Q: The target is ubiquinone biosynthesis O-methyltransferase from Chromobacterium violaceum.

Target sequence: MSNVDELEIDKFSQLAHKWWDKDSEFKPLHEINPLRLDFIDRHASIAGKKVLDVGCGGGILAESMALRGAQVTGIDLAKKSLKVAQLHSLESGVPIDYRCVAVEDLAAEMPGAFDAVTCMEMLEHVPDPESVVRACSTLVKPGGWVFFSTLNRNAKAYLLAVVGAEYVLNMLPRGTHEYARFLKPSELGRMARHAGLGLQTLSGMGYNPVTRIYSLNDDTAVNYLMATRRAD

Starting minibinder sequence: SAEREQVYREARGLIPQAYAKILAMIARGVPVAELRKSMRGKLKSLRAVFIGDEPDEVLERMLRDFEERAERRLREVEGQ

Predicted starting complex, target first:
């Protein structure tokens, strides 16, 4: 057995352990999660509902939605992230259906399957964000909810500097870092409208460096959460 | 156009929500300086999502009406 395989396993295991450690380099992901979860649940009332988490990563949002009683499916293209998510969901005892599949392919197979779709901190990393928005619209039932968010360049740069590029890039979808750019609220709003999604709520999300607290606010120029609803 | 109709429907939904949030802050006794900051932030957010590259007189009027109503209410609060 080669030392190359052992080094890969050790790096993945260390990243997996740190991903869910709320006191590790991944603390910011755990700190923003209650804000995202409350924003989603306030609009969609997810208990007992079928929810798709697009770009689910290591499963932080997906598990928190499942703990509120949602039937969660999580998809990502990053197989290592999905392994972390699957292992942690077994430990938590919360069943989640994790799949390694592109959202466009899932939309072709399962149109109208979900009561709500979440697509958080993902669109700025894909080459064709409008294709993803259309797929989310196809996957949600008529009258159902689709949620988006963006994360500013500074927060991503902090994660890369603290955790290390090799760990973060191995946990992100293929090609993500090559296409990173901020989507203006008007641009995403237009993509959503073209896909038959009507804007319901827009909220900013910020970090106060004095208090070290994340909160929802009125500044959408850097970070925002967007709630949309599919037309009937 | 159908797209403009949808944008107007979205604005008719979000603008009253923004105003209602300002009224709720007033009821909680939020200081006027913070009320003005919040009103300007909400207006900036509404403009950021609804005002694109092309002019739209209907949207500008809706946003102007929001600003005028909010300013009138804030002046009432200042007068105590």

A: Every structure and outcome here is a computed prediction, with nothing measured in the lab.

Q: The first round swaps the binder's E to V at position 10 and S to H at position 45. Is binding tightened or loosened?

A: Loosened greatly, by the look of the prediction. In the starting design, binder E10 forms a salt bridge with target R193 and hydrogen-bonds to the backbone of target L199, while binder S45 bonds to the backbone of target D218. Valine cannot supply glutamate's polar links, but the variant has no reliable placement, so neither swap can be singled out. The starting sequence remains the working design.

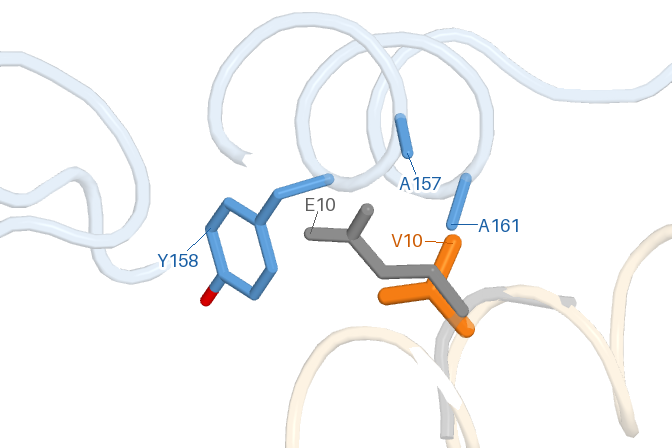
E to V at position 10, with the old binder overlaid on the new pose, the old side chain gray, the new one orange, and target A157, Y158 and A161 blue. The close-ups each come from a single predicted structure, whose polar contacts are dashed; the discussion ignores those that don't recur across predictions.

Q: With E to Y at position 3, P to A at position 16 and K to N at position 42, does the binder become less sticky?

A: No, it is predicted to become much stickier, and all three swaps enter the working design. Binder E3 hydrogen-bonds to target H194, whereas Y3 rests against both H194 and R193 and bonds to the arginine. Binder N42 still touches target D218, and the salt bridge there passes to binder K21. Position 16 makes no lasting contact, though alanine generally suits a helix better than proline. Any of these could contribute.

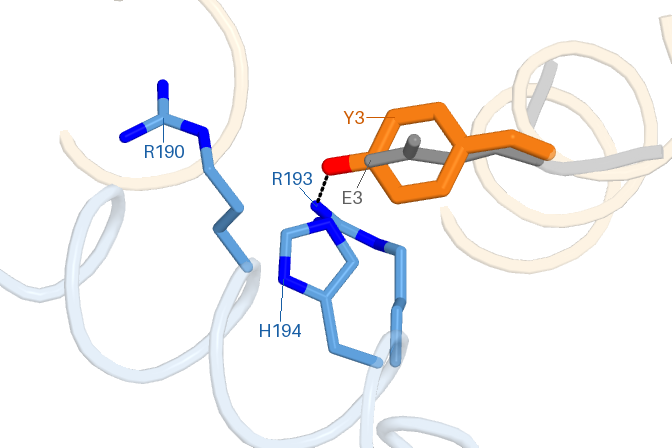
E to Y at position 3, beside target R190, R193 and H194.

Q: Does a variant with L to Q at position 14, Q to L at position 17 and V to Y at position 49 outperform the working design?

A: No, it underperforms badly in the model and is dropped. Binder Q14 gains a hydrogen bond to the backbone of target Q200, but L17 gives up glutamine's bonds to that backbone and target T201. Binder Y49 keeps valine's partners and reaches target G189 and M226, while binder Q6 and E10 lose contacts. The larger ring may disturb the fit.

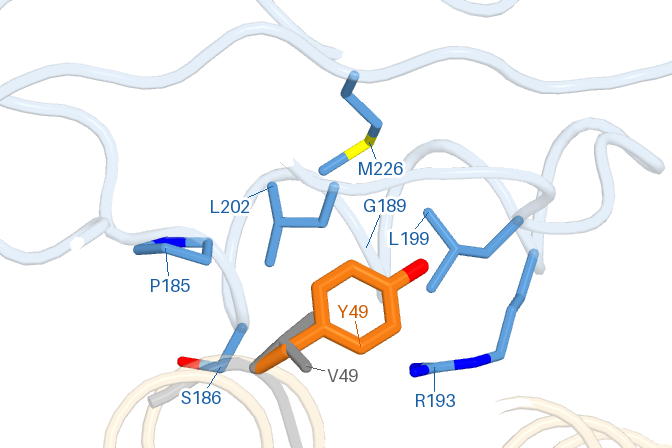
V to Y at position 49, among target P185, G189, L199, L202 and M226.

Q: Would L to E at position 23 and D to E at position 65 strengthen the binder's grip?

A: Yes, the computed grip strengthens, and both swaps are kept. Neither position holds a steady contact with the target, before or after. A salt bridge appears between binder K44 and target D219, but the contacts do not explain how the swaps lead to the gain.

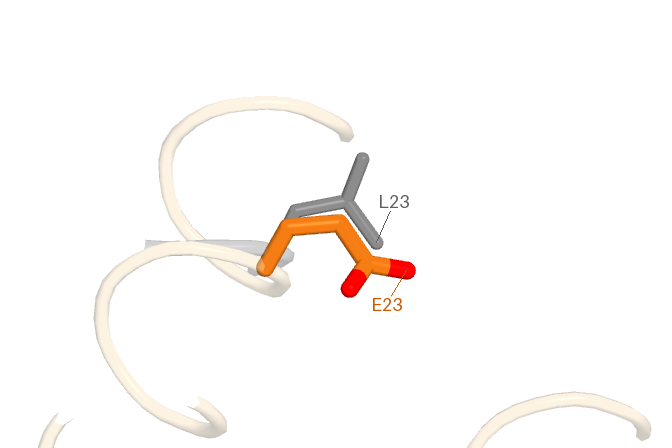
L to E at position 23, with no target residue near enough to draw.

Q: After G to R at position 13 and K to E at position 44, does binding go down?

A: Yes, predicted binding goes down, so neither stays. Unlike glycine, binder R13 touches target Q200 and bonds to the backbone of L199, but binder Y3, Q6 and E10 lose contacts. Binder E44 also forfeits the salt bridge to target D219, as expected when a negative charge replaces a positive one.

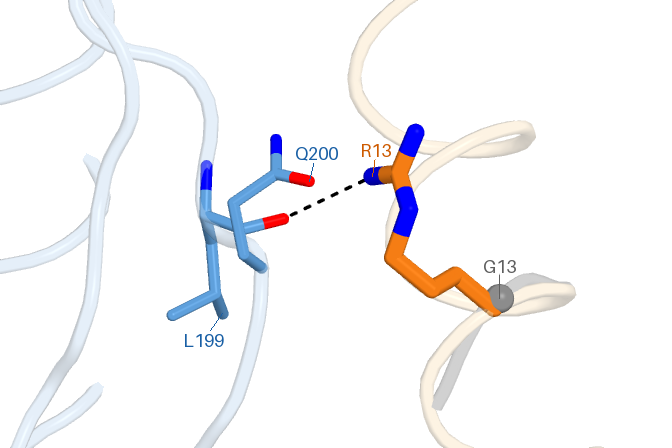
G to R at position 13, beside target L199 and Q200.

Q: True or false: with Q to L at position 17, V to A at position 49 and F to L at position 50, the binder no longer binds as well as the working design.

A: True, it is expected to bind less well and is set aside. Binder L17 cannot make glutamine's hydrogen bond to the backbone of target Q200. Binder A49 only grazes target P185 and L202, where valine sits snugly, and binder L50 loses phenylalanine's light touch on target R193 and L199. This round alone cannot apportion the loss.

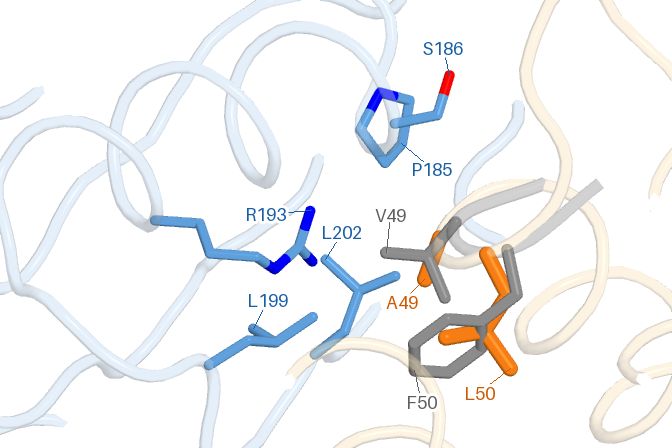
V to A at position 49 and F to L at position 50, near target P185, S186, R193, L199 and L202.

Q: With Y to Q at position 3, S to K at position 38 and F to Y at position 50, is binding tightened or loosened?

A: Loosened sharply, according to the model, so the working design stands. Binder Q3 merely brushes target H194, losing tyrosine's hold on target R193. Binder K38 loses serine's hydrogen bond to target D218 and forms no salt bridge despite the opposite charges. Binder Y50 only skims target R193.

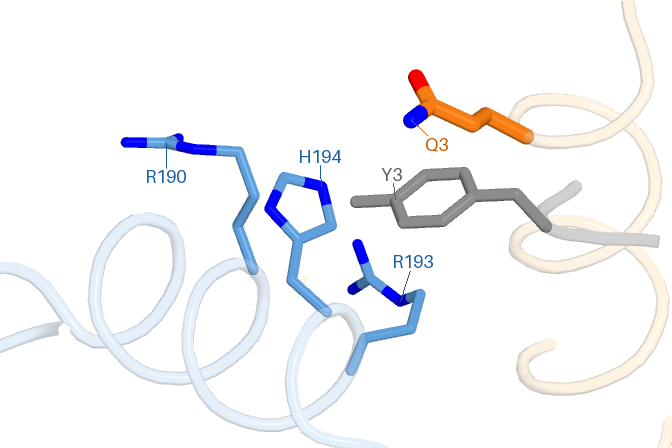
Y to Q at position 3, near target R190, R193 and H194.

Q: Do L to Y at position 14, G to Y at position 41 and N to Q at position 42 make the binder less sticky?

A: Yes, far less sticky in the prediction, and none is kept. Binder Y14 stays on target L199, Q42 loses a faint contact with target D218, and Y41 adds hydrogen bonds to the target backbone at L202 and S203. However, the binder shifts and its Y3 leaves target R193. Perhaps a ring cannot fit in glycine's place without moving the helices.

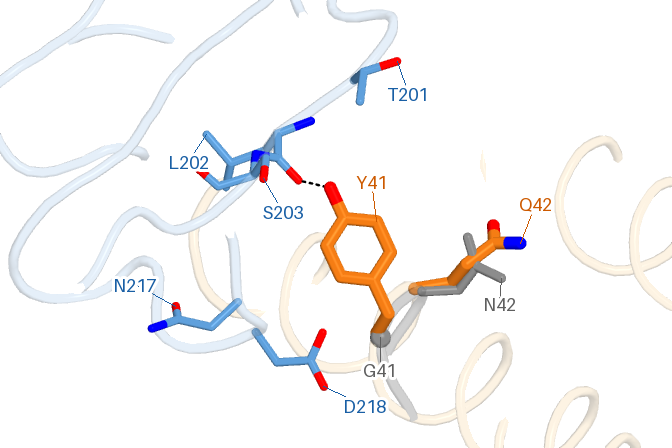
G to Y at position 41 and N to Q at position 42, with the old binder overlaid on the new pose, near target L202, S203 and D218.

Q: Does V to A at position 49, on its own, outperform the working design?

A: Yes, its modelled binding is slightly better, and the swap carries forward. Binder A49 touches target P185 and L202 more lightly than valine, but binder A48 now settles against target P185, and binder F50 against target L199. A smaller side chain may let its neighbours approach. That points to the swaps at positions 17 and 50 as the likelier trouble in round six.

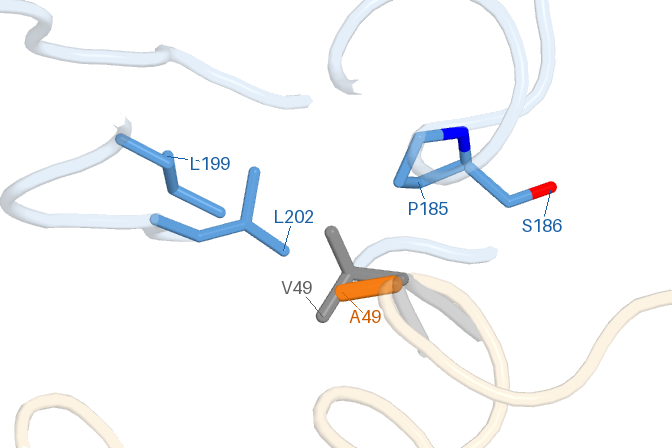
V to A at position 49, beside target P185, S186, L199 and L202.

Q: Would Q to R at position 6, V to K at position 7 and K to E at position 21 strengthen the grip?

A: No, the predicted grip weakens greatly, and they are discarded. Binder R6 and K7 still lie against target R193, but bring positive charge to an arginine, and R6 lacks glutamine's bond to the backbone of target L197. Binder E21 loses the salt bridge to target D218. Mismatched charge at either site could be responsible.

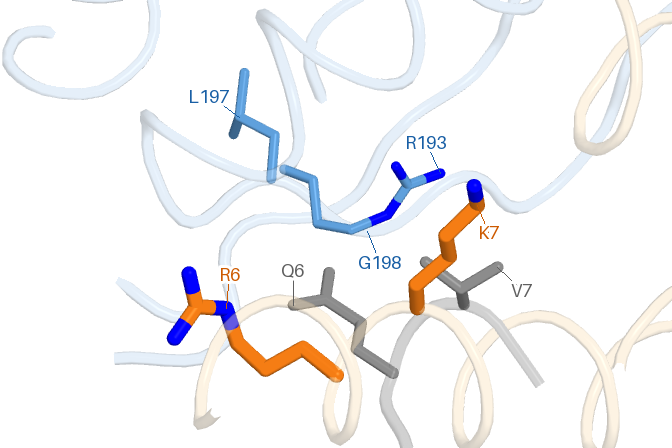
Q to R at position 6 and V to K at position 7, near target R193, L197 and G198.

Q: After Q to E at position 6 and N to K at position 42, does binding fall?

A: Yes, computed binding falls steeply, leaving the working design unchanged. Binder E6 stays against target R193 but loses the bond to the backbone of L197, plausibly because glutamate lacks glutamine's hydrogen-bond donor. Binder K42 gains a salt bridge to target D218, while binder K21, S38 and S45 lose their links to it.

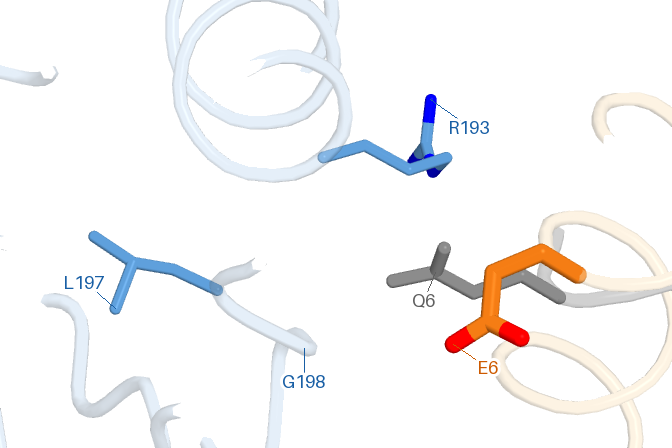
Q to E at position 6, near target R193, L197 and G198.

Q: True or false: with Q to L at position 17 and K to E at position 21, the binder falls short of the working design.

A: True, it is predicted to bind far less well, and neither swap stays. Binder L17 loses the hydrogen bonds to target T201 and the Q200 backbone. Binder E21 puts a negative charge close to target D218 in place of a salt bridge, probably turning attraction into repulsion.

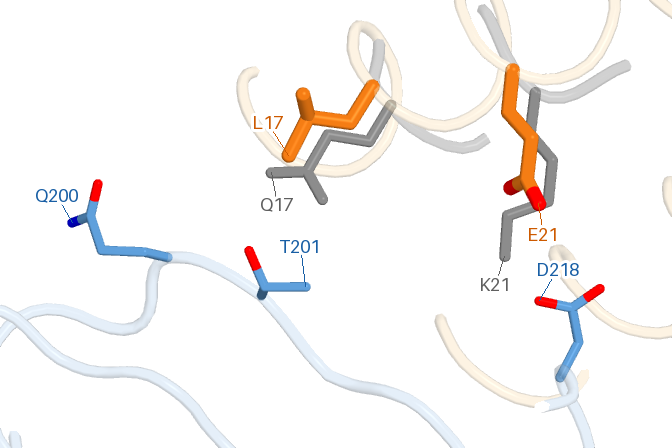
Q to L at position 17 and K to E at position 21, beside target Q200, T201 and D218.

Q: With only N to K at position 42, is binding tightened or loosened?

A: Seemingly neither, in the model, so N42 stays. Binder K42 gains a salt bridge to target D218 as binder K21 loses its own and S45 loses bonds to the target backbone, apparently an even trade. This implicates E6 in round eleven's loss, alone or in combination with K42.

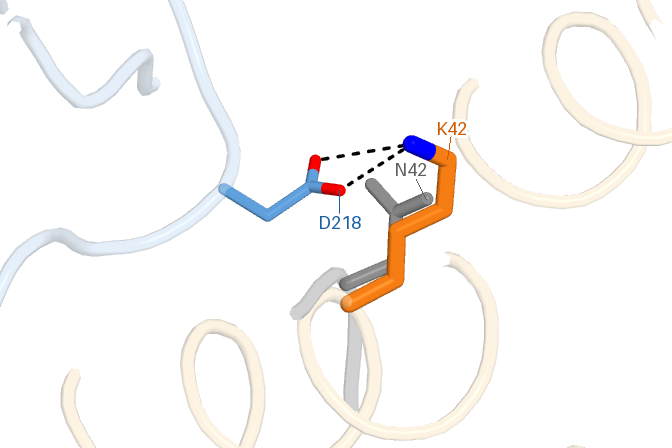
N to K at position 42, beside target D218.

Q: Does S to W at position 45 leave the binder less sticky?

A: Yes, less sticky by prediction, so serine remains. Binder S45 hydrogen-bonds to the target loop at D218 and T220. Tryptophan instead leans on target L199, T201 and L202, while binder Q6 and E10 lose contacts. A small hydroxyl seems to suit this spot better than a bulky ring.

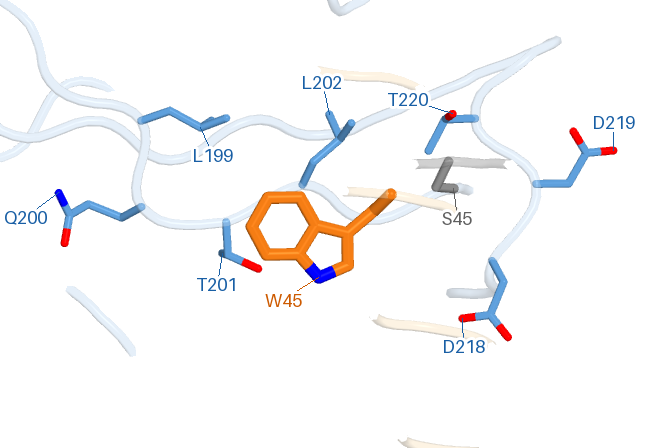
S to W at position 45, among target L199, T201, L202, D218 and T220.

Q: Does a variant with Y to S at position 3 and F to L at position 50 outperform the working design?

A: No, it is predicted to underperform by a wide margin and is dropped. Binder S3 loses tyrosine's contacts with target R193 and H194, and binder L50 no longer rests on target L199. Both replacements may be too short, though their effects are not separated.

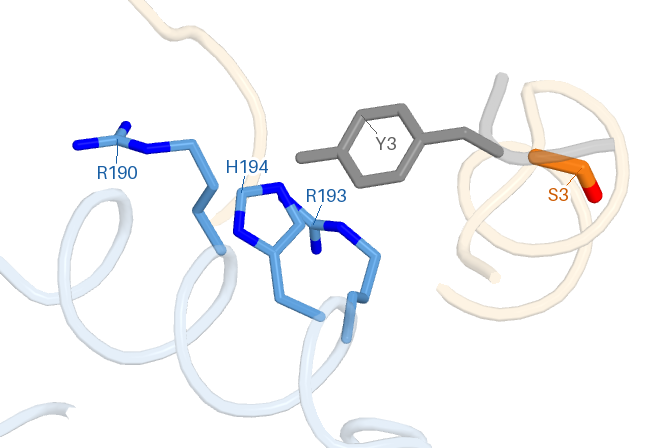
Y to S at position 3, near target R190, R193 and H194.

Q: Would K to Y at position 44 strengthen the grip?

A: No, the modelled grip weakens, so lysine stays. Binder Y44 exchanges the salt bridge with target D219 for contact with target A221, and binder S45 loses part of its hold on target T220. Since glutamate here also accompanies a loss, this acidic loop appears to prefer a positive partner.

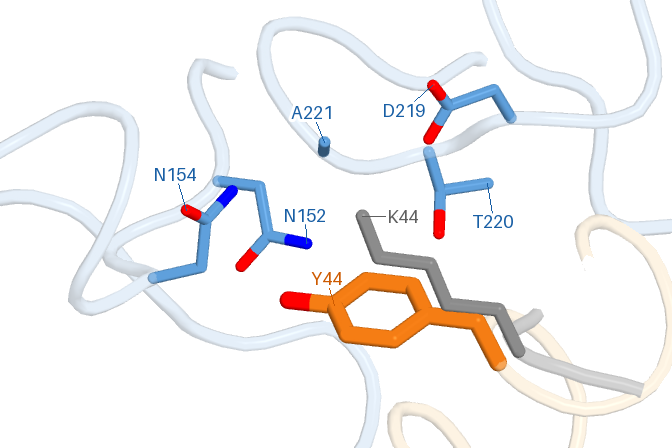
K to Y at position 44, near target D219, T220 and A221.

Q: Which design comes out best overall?

A: The working design from round nine, predicted to bind far better than the start. It carries Y3, A16, E23, N42, A49 and E65.

Its sequence is: SAYREQVYREARGLIAQAYAKIEAMIARGVPVAELRKSMRGNLKSLRAAFIGDEPDEVLERMLREFEERAERRLREVEGQ

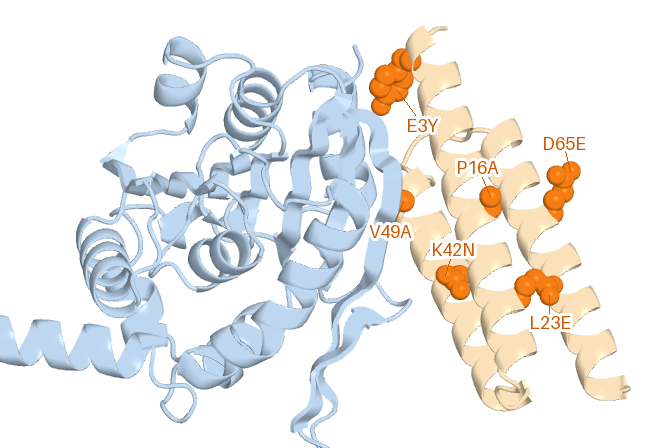
The whole final complex, with the target pale blue, the binder pale orange and side chains that differ from the start as orange spheres.

Q: What does this target want from a binder?

A: On the binder's first helix, the predictions favor tyrosine at position 3 against target R193 and H194, an amide at 6 for the target's L197 backbone, and an acid at 10 for target R193 and the L199 backbone. Nonpolar V7 and L14 cover target R193 and L199 respectively, and glutamine at 17 bonds to target Q200 and T201.

For the target's acidic loop, from D218 to T220, they favor lysines at binder positions 21 and 44 and small hydroxyls at 38 and 45. Further along the second helix, they favor alanines at 48 and 49 near target P185, with phenylalanine at 50 on target L199.

They disfavor acids at binder positions 6, 21 and 44, positive charges at 6 and 7, leucine at 17, shrinking the rings at 3 and 50, and bulky rings at 41, 45 and 49. Only positions 42, 44, 45 and 49 are swapped alone, so the other preferences are less certain. Repeatedly, new contacts that come at the expense of existing ones bring no predicted gain.